# Reshaping a nanobody against a CDI immunity protein

The target is a CDI immunity protein domain-containing protein from Pseudobutyrivibrio, possibly a single domain of it: MDLLQELLFLVFQVDGKLDTTAMLRLADNKAAGIEGITCSYNPDDEDYRDGYVTIDYWLGIEDETQYIEKEKFYNALSKLCDKHLEINPEDGEKIRKYLYKIKNDLKI

The starting nanobody is: QVQLQESGGGLVQSGGSLRLSCAASRNSPFLFLMGWYRQAPGNQRELVASILYSGVTAYVDSVKGRFTISRDIAENTVYLQMNSLNPEDTAVYYCKGESLRGGITIDYWGKGTQVTVSS

In silico complex, binder last:
């Protein structure tokens, strides 16, 4: 499991299921996270870099930042959503609405 | 019931090496973050190194280049390889693990292992 997959597991899942509240926060705020690990593509953030999603994490010493290409981030998140919808198709309208907003904000 | 068991401490001469191990019990929850802390007499416990499940690591400046944290996912074990030890590294070393349950972080601590570096 790489850092992107770990972010998706910790921030966008609760008990192995997609956390649609985290999806809403990302769609609304261009950022989402838990204590210790966050992702962002909000232009107002200090470490914003056009073309990327930042992953900021705290390991107990100092903040660290890694940059993930926006397409890689979106494709991984979309895959997670697709897996969720195989089991929970009733969430389809809500999740597609969030993904549409996220895709537009990422400019892809 | 999560149990973290440290081992590998001992007495070593300055310039020497030790490898600490911390085994988590097989019935432990998923520990997304594990780390080593140390406490010297008269001091507060301080973080030395930490590692995410993904393998991303962090180190306090005083140990960078000398200490290496790693983990074996299959054995539920985290290691601290300590090279070029000096007397200021003398401390009780504690293993810490962090898990999530329902979105809440839960901390687990080991009992500690003594490391003593003689000049």
């Amino acid at each position: 499991m790489d850092l992107l997959q770990e972010l998706l597991f910790l921030v966008f899942q609760v008990d192995g299921k997609l956390d649609t509240t985290a999806m809403l926060r990302l769609a609304d705020n261009k950022a989402a996270g838990i204590e210790g690990i966050t992702c962002s593509y909000n232009p107002d953030d200090e470490d914003y870099r056009d073309g990327y999603v930042t992953i900021d994490y705290w390991l107990g010493i100092e903040d660290e930042t890694q940059y993930i290409e926006k397409e890689k981030f979106y494709n991984a998140l979309s895959k997670l959503c697709d897996k969720h919808l195989e089991i929970n198709p009733e969430d389809g309208e809500k999740i597609r609405k969030y993904l549409y907003k996220i895709k537009n904000d990422l400019k892809i | 019931q999560v149990q973290l068991q440290e081992s590998g401490g001992g007495l070593v001469q300055s310039g020497g090496s030790l490898r600490l191990s911390c085994a988590a019990s097989r019935n432990s929850p998923f520990l997304f973050l594990m780390g080593w802390y140390r406490q010297a007499p008269g001091n507060q416990r301080e973080l030395v190194a930490s590692i995410l499940y993904s393998g991303v690591t962090a180190y306090v400046d005083s140990v960078k280049g000398r200490f290496t944290i790693s983990r074996d996912i299959a054995e539920n074990t985290v290691y601290l390889q300590m090279n070029s030890l000096n007397p200021e590294d003398t401390a009780v070393y504690y293993c810490k693990g962090e898990s999530l349950r329902g979105g809440i972080t839960i901390d687990y601590w080991g009992k500690g292992t003594q490391v003593t570096v003689s000049s």

The site combines the target's N-terminal helix, bearing Glu6, Phe9 and Leu10, with Ile34 and the stretch from Tyr57 to Ile61. The binder's CDR1 meets the helix, CDR2 reaches both the helix and Leu59, and CDR3 touches Leu10 and Ile34. Numbering is sequential along each chain and follows no antibody scheme.

Every structure and outcome here is predicted by computation, and none is measured. Each design changes binder residues in the incumbent, the best design so far, and is compared with it.

## Asparagine in place of Leu52, glutamate in place of Tyr59

The binder's Leu52 rests against target Glu6 and Leu59, while its Tyr59 grazes target Ile61. Predicted binding is reduced, and the model cannot place the binder reliably. A polar amide may be a poor partner for the target's leucine.

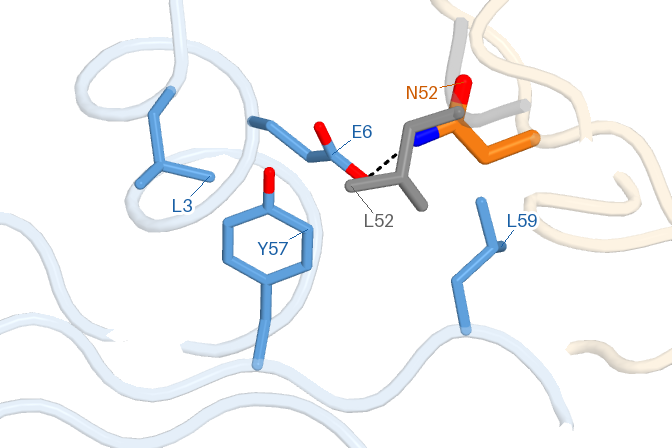
Asparagine in place of Leu52 near Glu6 and Leu59, with the old side chain gray, the new one orange and target residues blue. Only one of the repeated predictions is pictured each time, with dashes for its possible hydrogen bonds; the text goes by what most predictions agree on, which may be fewer bonds.

## Leucine in place of Ser50 and Tyr53, isoleucine in place of Leu100

Ser50 hydrogen-bonds to the target's Leu59 backbone. Tyr53 lies against target Met1, its backbone bonded to Glu6, and Leu100 contacts target Leu10 and Ile34. The changes are predicted to be harmful and leave the pose uncertain. Losing the serine hydroxyl is one plausible cause.

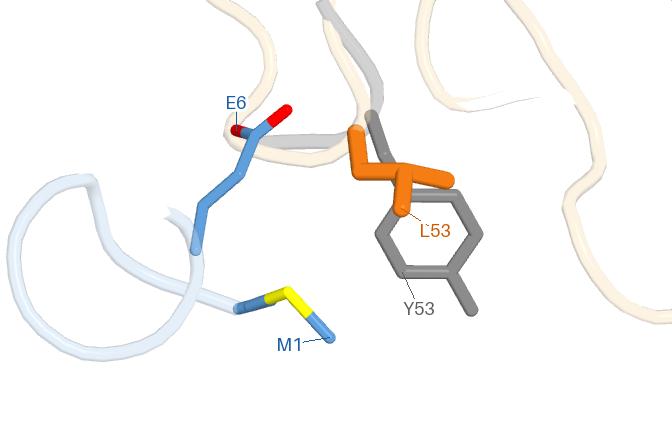
Leucine in place of Tyr53, with target Met1 and Glu6.

## Lysine in place of Ser50, valine in place of Tyr53

The same binder residues hold the target's Leu59 backbone, Met1 and Glu6. The modelled interface deteriorates, with no dependable pose. Lysine may be too long for the serine's niche, and valine too short to reach Met1.

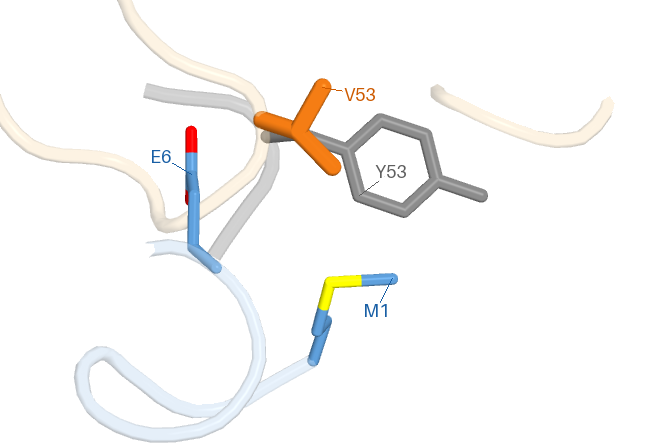
Valine in place of Tyr53, with target Met1 and Glu6.

## Alanine in place of Leu33, serine in place of Ala58, isoleucine in place of Thr105

Ala58 sits against target Leu59, which Leu33 only brushes, and Thr105 has no lasting partner. This design is predicted to destabilize the complex, and its docking is unresolved. A hydroxyl may suit the leucine surface less well than alanine's methyl does.

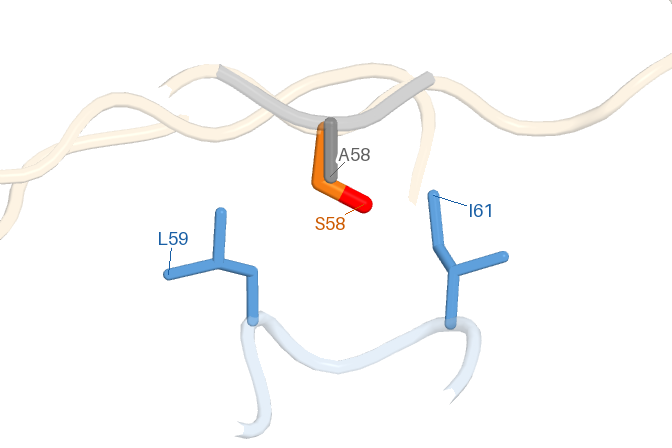
Serine in place of Ala58, laid onto the incumbent's pose beside target Leu59 and Ile61.

## Arginine in place of Phe32, valine in place of Leu33, isoleucine in place of Leu52

Phe32 covers target Leu10, Leu33 skims Leu59, and Leu52 meets Glu6 and Leu59. Predicted binding is reduced, without a trustworthy pose. Charge beside Leu10 or altered branching beside Leu59 could be responsible.

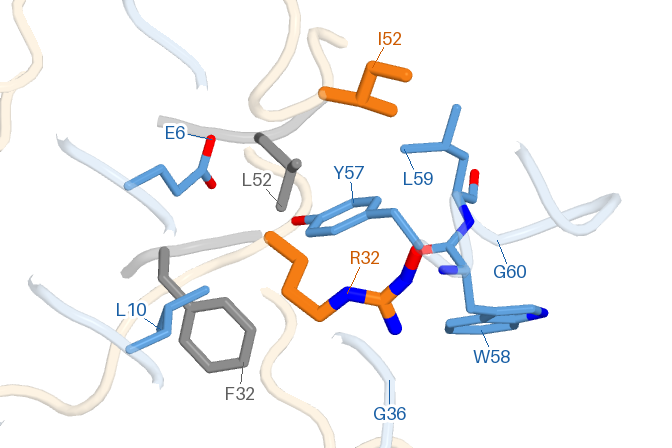
Arginine in place of Phe32 and isoleucine in place of Leu52, with target Glu6, Leu10 and Leu59.

## Glutamate in place of Phe30, alanine in place of Leu52

Phe30 leans on target Phe9, and Leu52 on Glu6 and Leu59. The pair is predicted to be harmful, and no clear binding mode emerges. Both changes remove hydrophobic surface, a likely cost.

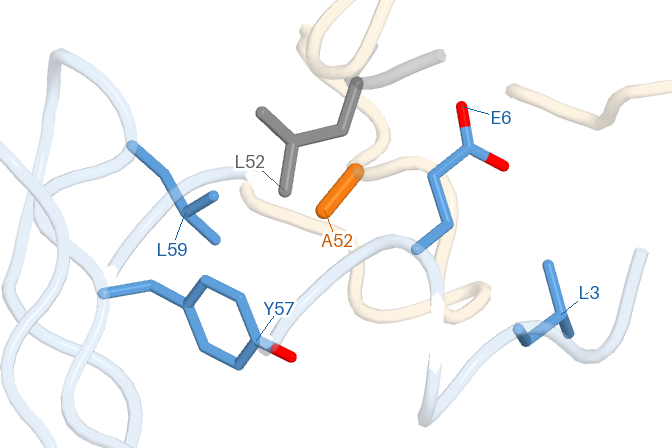
Alanine in place of Leu52, with target Glu6, Tyr57 and Leu59.

## Tyrosine in place of Phe30 and Phe32, lysine in place of Gly103

The phenylalanines contact target Phe9 and Leu10, while Gly103 makes no persistent contact. Predicted binding is improved, and this design becomes the incumbent.

Both tyrosines keep the ring contacts, and Tyr30 adds a hydrogen bond to target Glu6. Lys103 lies along target Val14 and Ile34, forms a salt bridge with Asp19, and hydrogen-bonds to the backbone of Leu10, Val11 and Gln13. Carbonyls at the end of a helix are natural partners for an ammonium group, so the lysine probably contributes, although it is not tested alone.

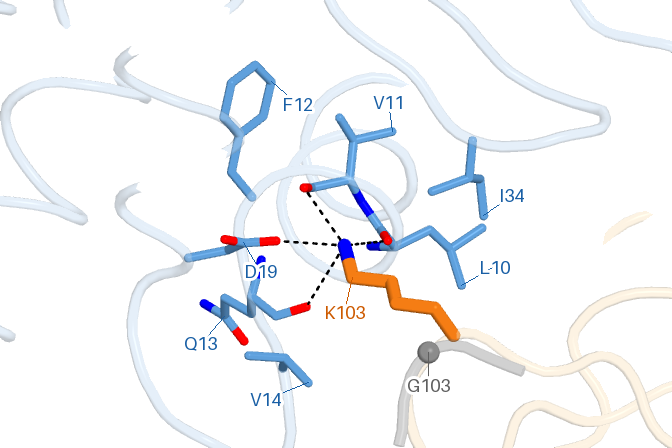
Lysine in place of Gly103, with target Leu10, Val11, Gln13, Val14, Asp19 and Ile34.

## Threonine in place of Leu33, arginine in place of Ser50, isoleucine in place of Tyr53

Ser50 bonds to and nestles against target Leu59, Leu33 grazes that residue, and Tyr53 covers Met1. The modelled interface deteriorates sharply, leaving no reliable pose. As with leucine and lysine, a larger residue at binder position 50 may not fit, though Tyr53 is also lost each time.

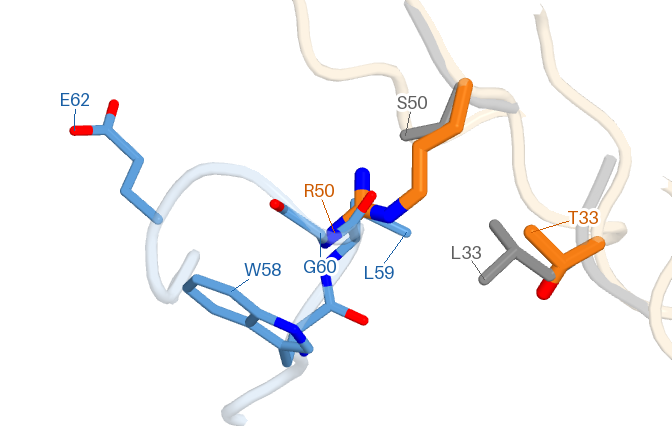
Arginine in place of Ser50 and threonine in place of Leu33, laid onto the incumbent's pose near target Trp58, Leu59 and Gly60.

## Phenylalanine in place of Leu52, tyrosine in place of Ala58

Both original side chains press against target Leu59. The changes are predicted to destabilize the complex greatly, and the binder's placement becomes uncertain. Two rings may overfill the space around that leucine.

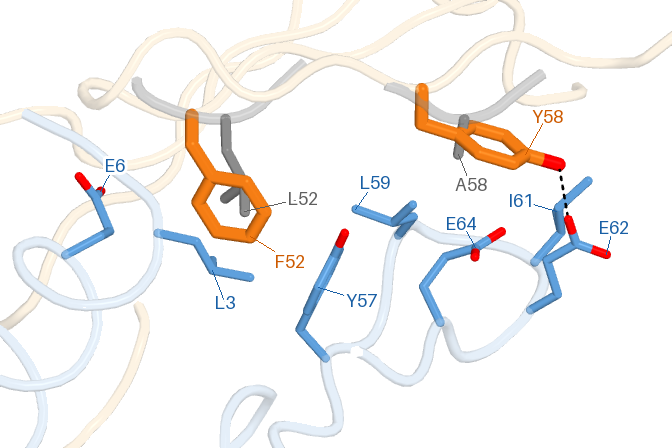
Phenylalanine in place of Leu52 and tyrosine in place of Ala58, with target Tyr57, Leu59 and Ile61.

## Serine in place of Ala58, valine in place of Lys103

Ala58 touches target Leu59, and Lys103 holds Asp19, Val14, Ile34 and the nearby backbone. Predicted binding is greatly reduced, with no settled pose. Valine can supply neither the salt bridge nor the side-chain hydrogen bonds, a likely part of the loss.

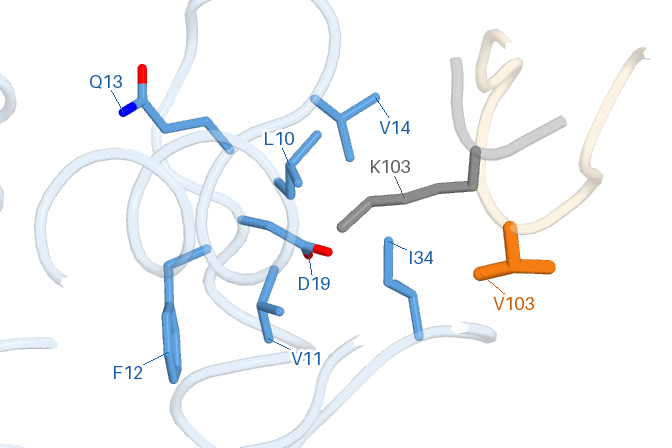
Valine in place of Lys103, with target Val14, Asp19 and Ile34.

## Glutamine in place of Glu98, serine in place of Gly102

Glu98 has no regular partner, and Gly102 only brushes target Val14 and Asp15. The modelled interface improves markedly, making this the incumbent.

Ser102 hydrogen-bonds to target Asp15 through both backbone and side chain, while Lys103 gives up its bond to Leu10. The serine plausibly anchors CDR3. Gln98 still makes no consistent contact, but removing a negative charge could also help against this acidic target.

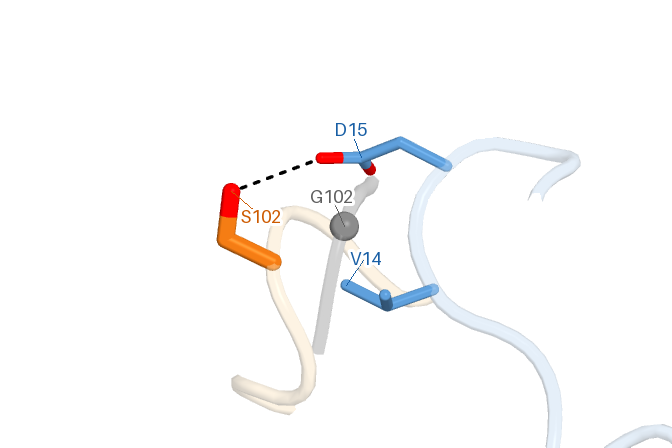
Serine in place of Gly102, with target Val14 and Asp15.

## Isoleucine in place of Leu52, asparagine in place of Lys103

Leu52 contacts target Glu6 and Leu59. Lys103 engages Asp19, Val14, Ile34 and the Val11 backbone. This design is predicted to be very harmful. Ile52 keeps Leu59 and trades Glu6 for Tyr57, while Asn103 merely grazes Ile34, probably lacking the reach and charge for the lysine's network.

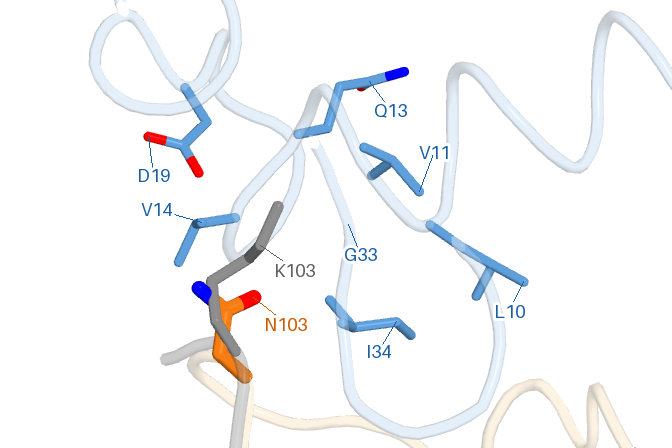
Asparagine in place of Lys103, with target Val11, Val14, Asp19 and Ile34.

## Threonine in place of Ser54, lysine in place of Tyr59

Ser54 grips target Glu6 with backbone and side-chain hydrogen bonds, and the binder's Tyr59 skims Ile61. Predicted binding is sharply reduced. Lys59 remains peripheral, but Thr54 loses both bonds and only brushes target Leu3 and Glu6. Its extra methyl may prevent the close approach that serine allows.

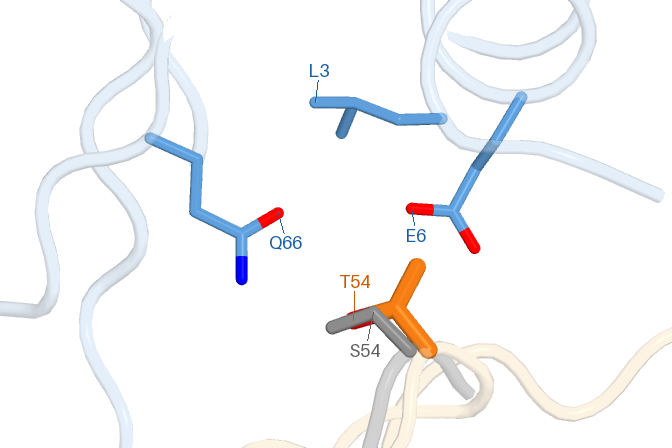
Threonine in place of Ser54 near target Leu3 and Glu6, with the old binder laid onto the new pose.

## Arginine in place of Tyr32, phenylalanine in place of Leu100, leucine in place of Ser102

Tyr32 covers target Leu10, Leu100 meets Ile34, and Ser102 bonds to Asp15. The trio is predicted to destabilize the complex strongly.

Several contacts appear: Arg32 keeps Leu10 and bonds to the target's Gly36 backbone, Phe100 spans Leu10 and Ile34, and Val56 reaches Tyr57. Lys103 regains its Leu10 bond but leaves Ile34. Leu102, however, rests on Asp15 without hydrogen bonds, a loss that may outweigh these gains.

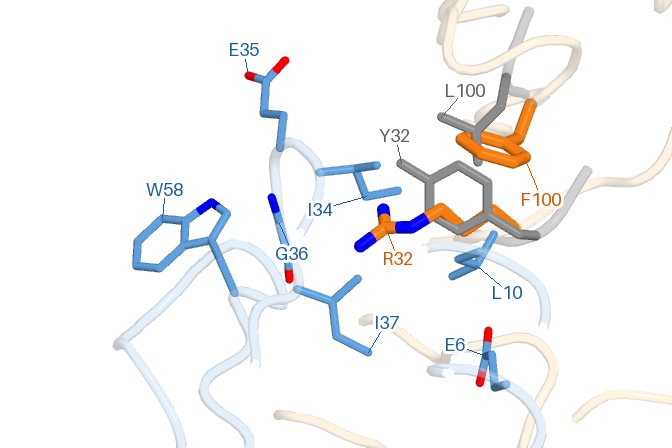
Arginine in place of Tyr32 and phenylalanine in place of Leu100, with target Leu10, Ile34 and Gly36.

## Tyrosine in place of Leu52, phenylalanine in place of Ala58

The binder's leucine and alanine share target Leu59, and the leucine also meets Glu6. The modelled interface deteriorates substantially. Tyr52 leaves Leu59 for Glu6, Tyr57 and Trp58, bonding to the Trp58 backbone, while Phe58 contacts Leu59 and Ile61. These contacts do not readily explain the loss, though bulky rings may disturb the fit.

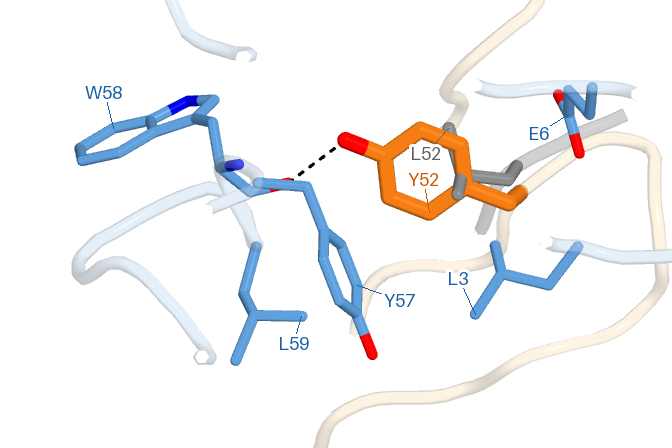
Tyrosine in place of Leu52, with target Glu6, Tyr57, Trp58 and Leu59.

## Alanine in place of Lys103, aspartate in place of Thr105

Lys103 ties together target Val11, Val14, Asp19 and Ile34, and Thr105 just reaches Glu35. Predicted binding is much reduced. Ala103 holds no stable contact, and Asp105 brings a negative charge close to Glu35. Lost attraction and new repulsion probably both matter.

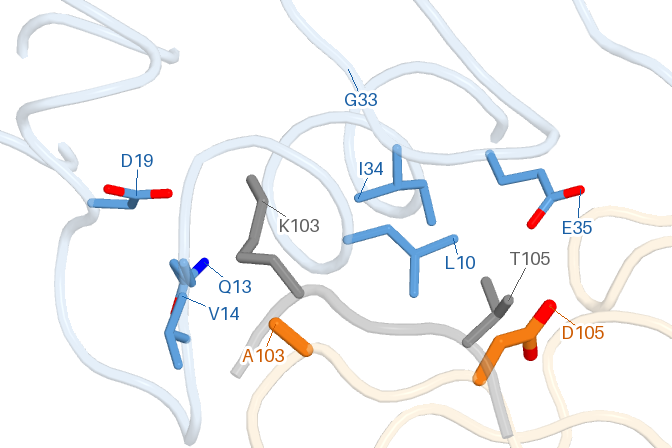
Alanine in place of Lys103 and aspartate in place of Thr105, with target Asp19, Ile34 and Glu35.

## Phenylalanine in place of Tyr30, valine in place of Thr105

Tyr30 now contacts only target Phe9, and Thr105 grazes Glu35. The changes are predicted to be helpful and pass into the incumbent. Phe30 keeps Phe9, and Val105 lightly touches Ile34 and Glu35. The contacts change too little to explain the gain, though both hydroxyls may simply have been dispensable.

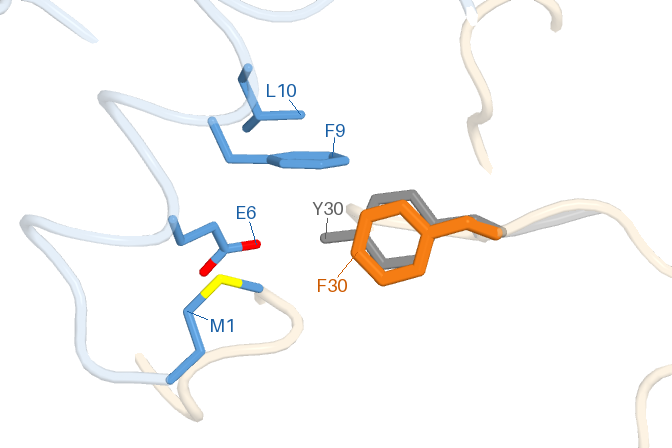
Phenylalanine in place of Tyr30, with target Glu6 and Phe9.

## Tryptophan in place of Val56 and Leu100

Val56 rests on target Leu3, and Leu100 on Ile34. This design is predicted to be highly harmful, and the model finds no convincing pose. An indole may be too large for either spot.

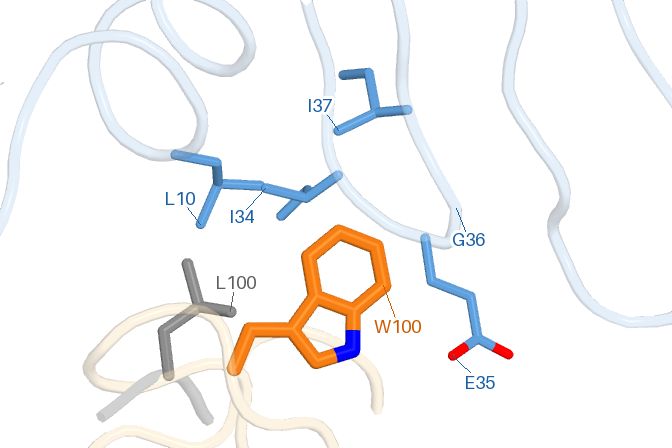
Tryptophan in place of Leu100, with target Leu10 and Ile34.

## Phenylalanine in place of Leu100, glutamine in place of Lys103

Leu100 contacts target Ile34. Lys103 meets Val14, Ile34, Asp19 and the backbone of Leu10 and Val11. The modelled interface deteriorates severely. Phe100 retains Ile34, but Gln103 only skims target Val14, Asp19 and Arg25, and Val56 loses Leu3. A neutral amide apparently cannot stand in for the ammonium group.

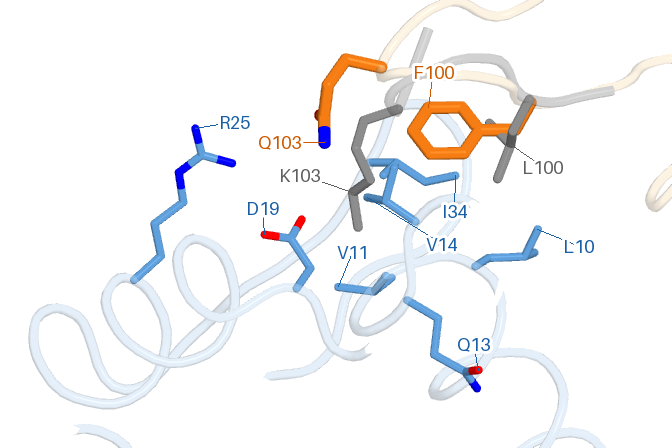
Glutamine in place of Lys103 and phenylalanine in place of Leu100, with target Val14, Asp19, Arg25 and Ile34.

## The resulting design

The best design overall is: QVQLQESGGGLVQSGGSLRLSCAASRNSPFLYLMGWYRQAPGNQRELVASILYSGVTAYVDSVKGRFTISRDIAENTVYLQMNSLNPEDTAVYYCKGQSLRSKIVIDYWGKGTQVTVSS

It differs from the start by Tyr32, Gln98, Ser102, Lys103 and Val105, with position 30 back to phenylalanine. Its predicted binding is greatly improved, and the interface is modelled with confidence.

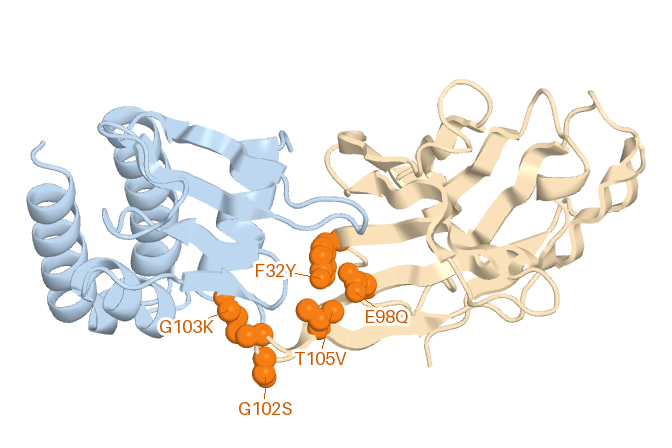
The final complex, with the target pale blue, the binder pale orange and the side chains that differ from the start as orange spheres.

## What this target wants from a binder

Because the changes come in groups, individual preferences remain inferences. In CDR3, the predictions favor lysine at 103, long and charged enough to reach target Asp19 and the backbone at the helix end. They also favor a small hydrogen-bonding serine at 102 for Asp15, and leucine at 100 against Ile34. In CDR1, they favor aromatic rings at 30 and 32 over target Phe9 and Leu10.

In CDR2, they favor the original fit: serines at 50 and 54 bonding to the target's Leu59 backbone and Glu6, Leu52 and Ala58 around Leu59, Tyr53 on Met1 and Val56 on Leu3. Framework Leu47, never varied, covers target Gly60 and Ile61.

The predictions disfavor added bulk around target Leu59, charged residues at binder positions 30 and 32, an acid near target Glu35, and giving up the hydrogen bonds of Ser54, Ser102 or Lys103.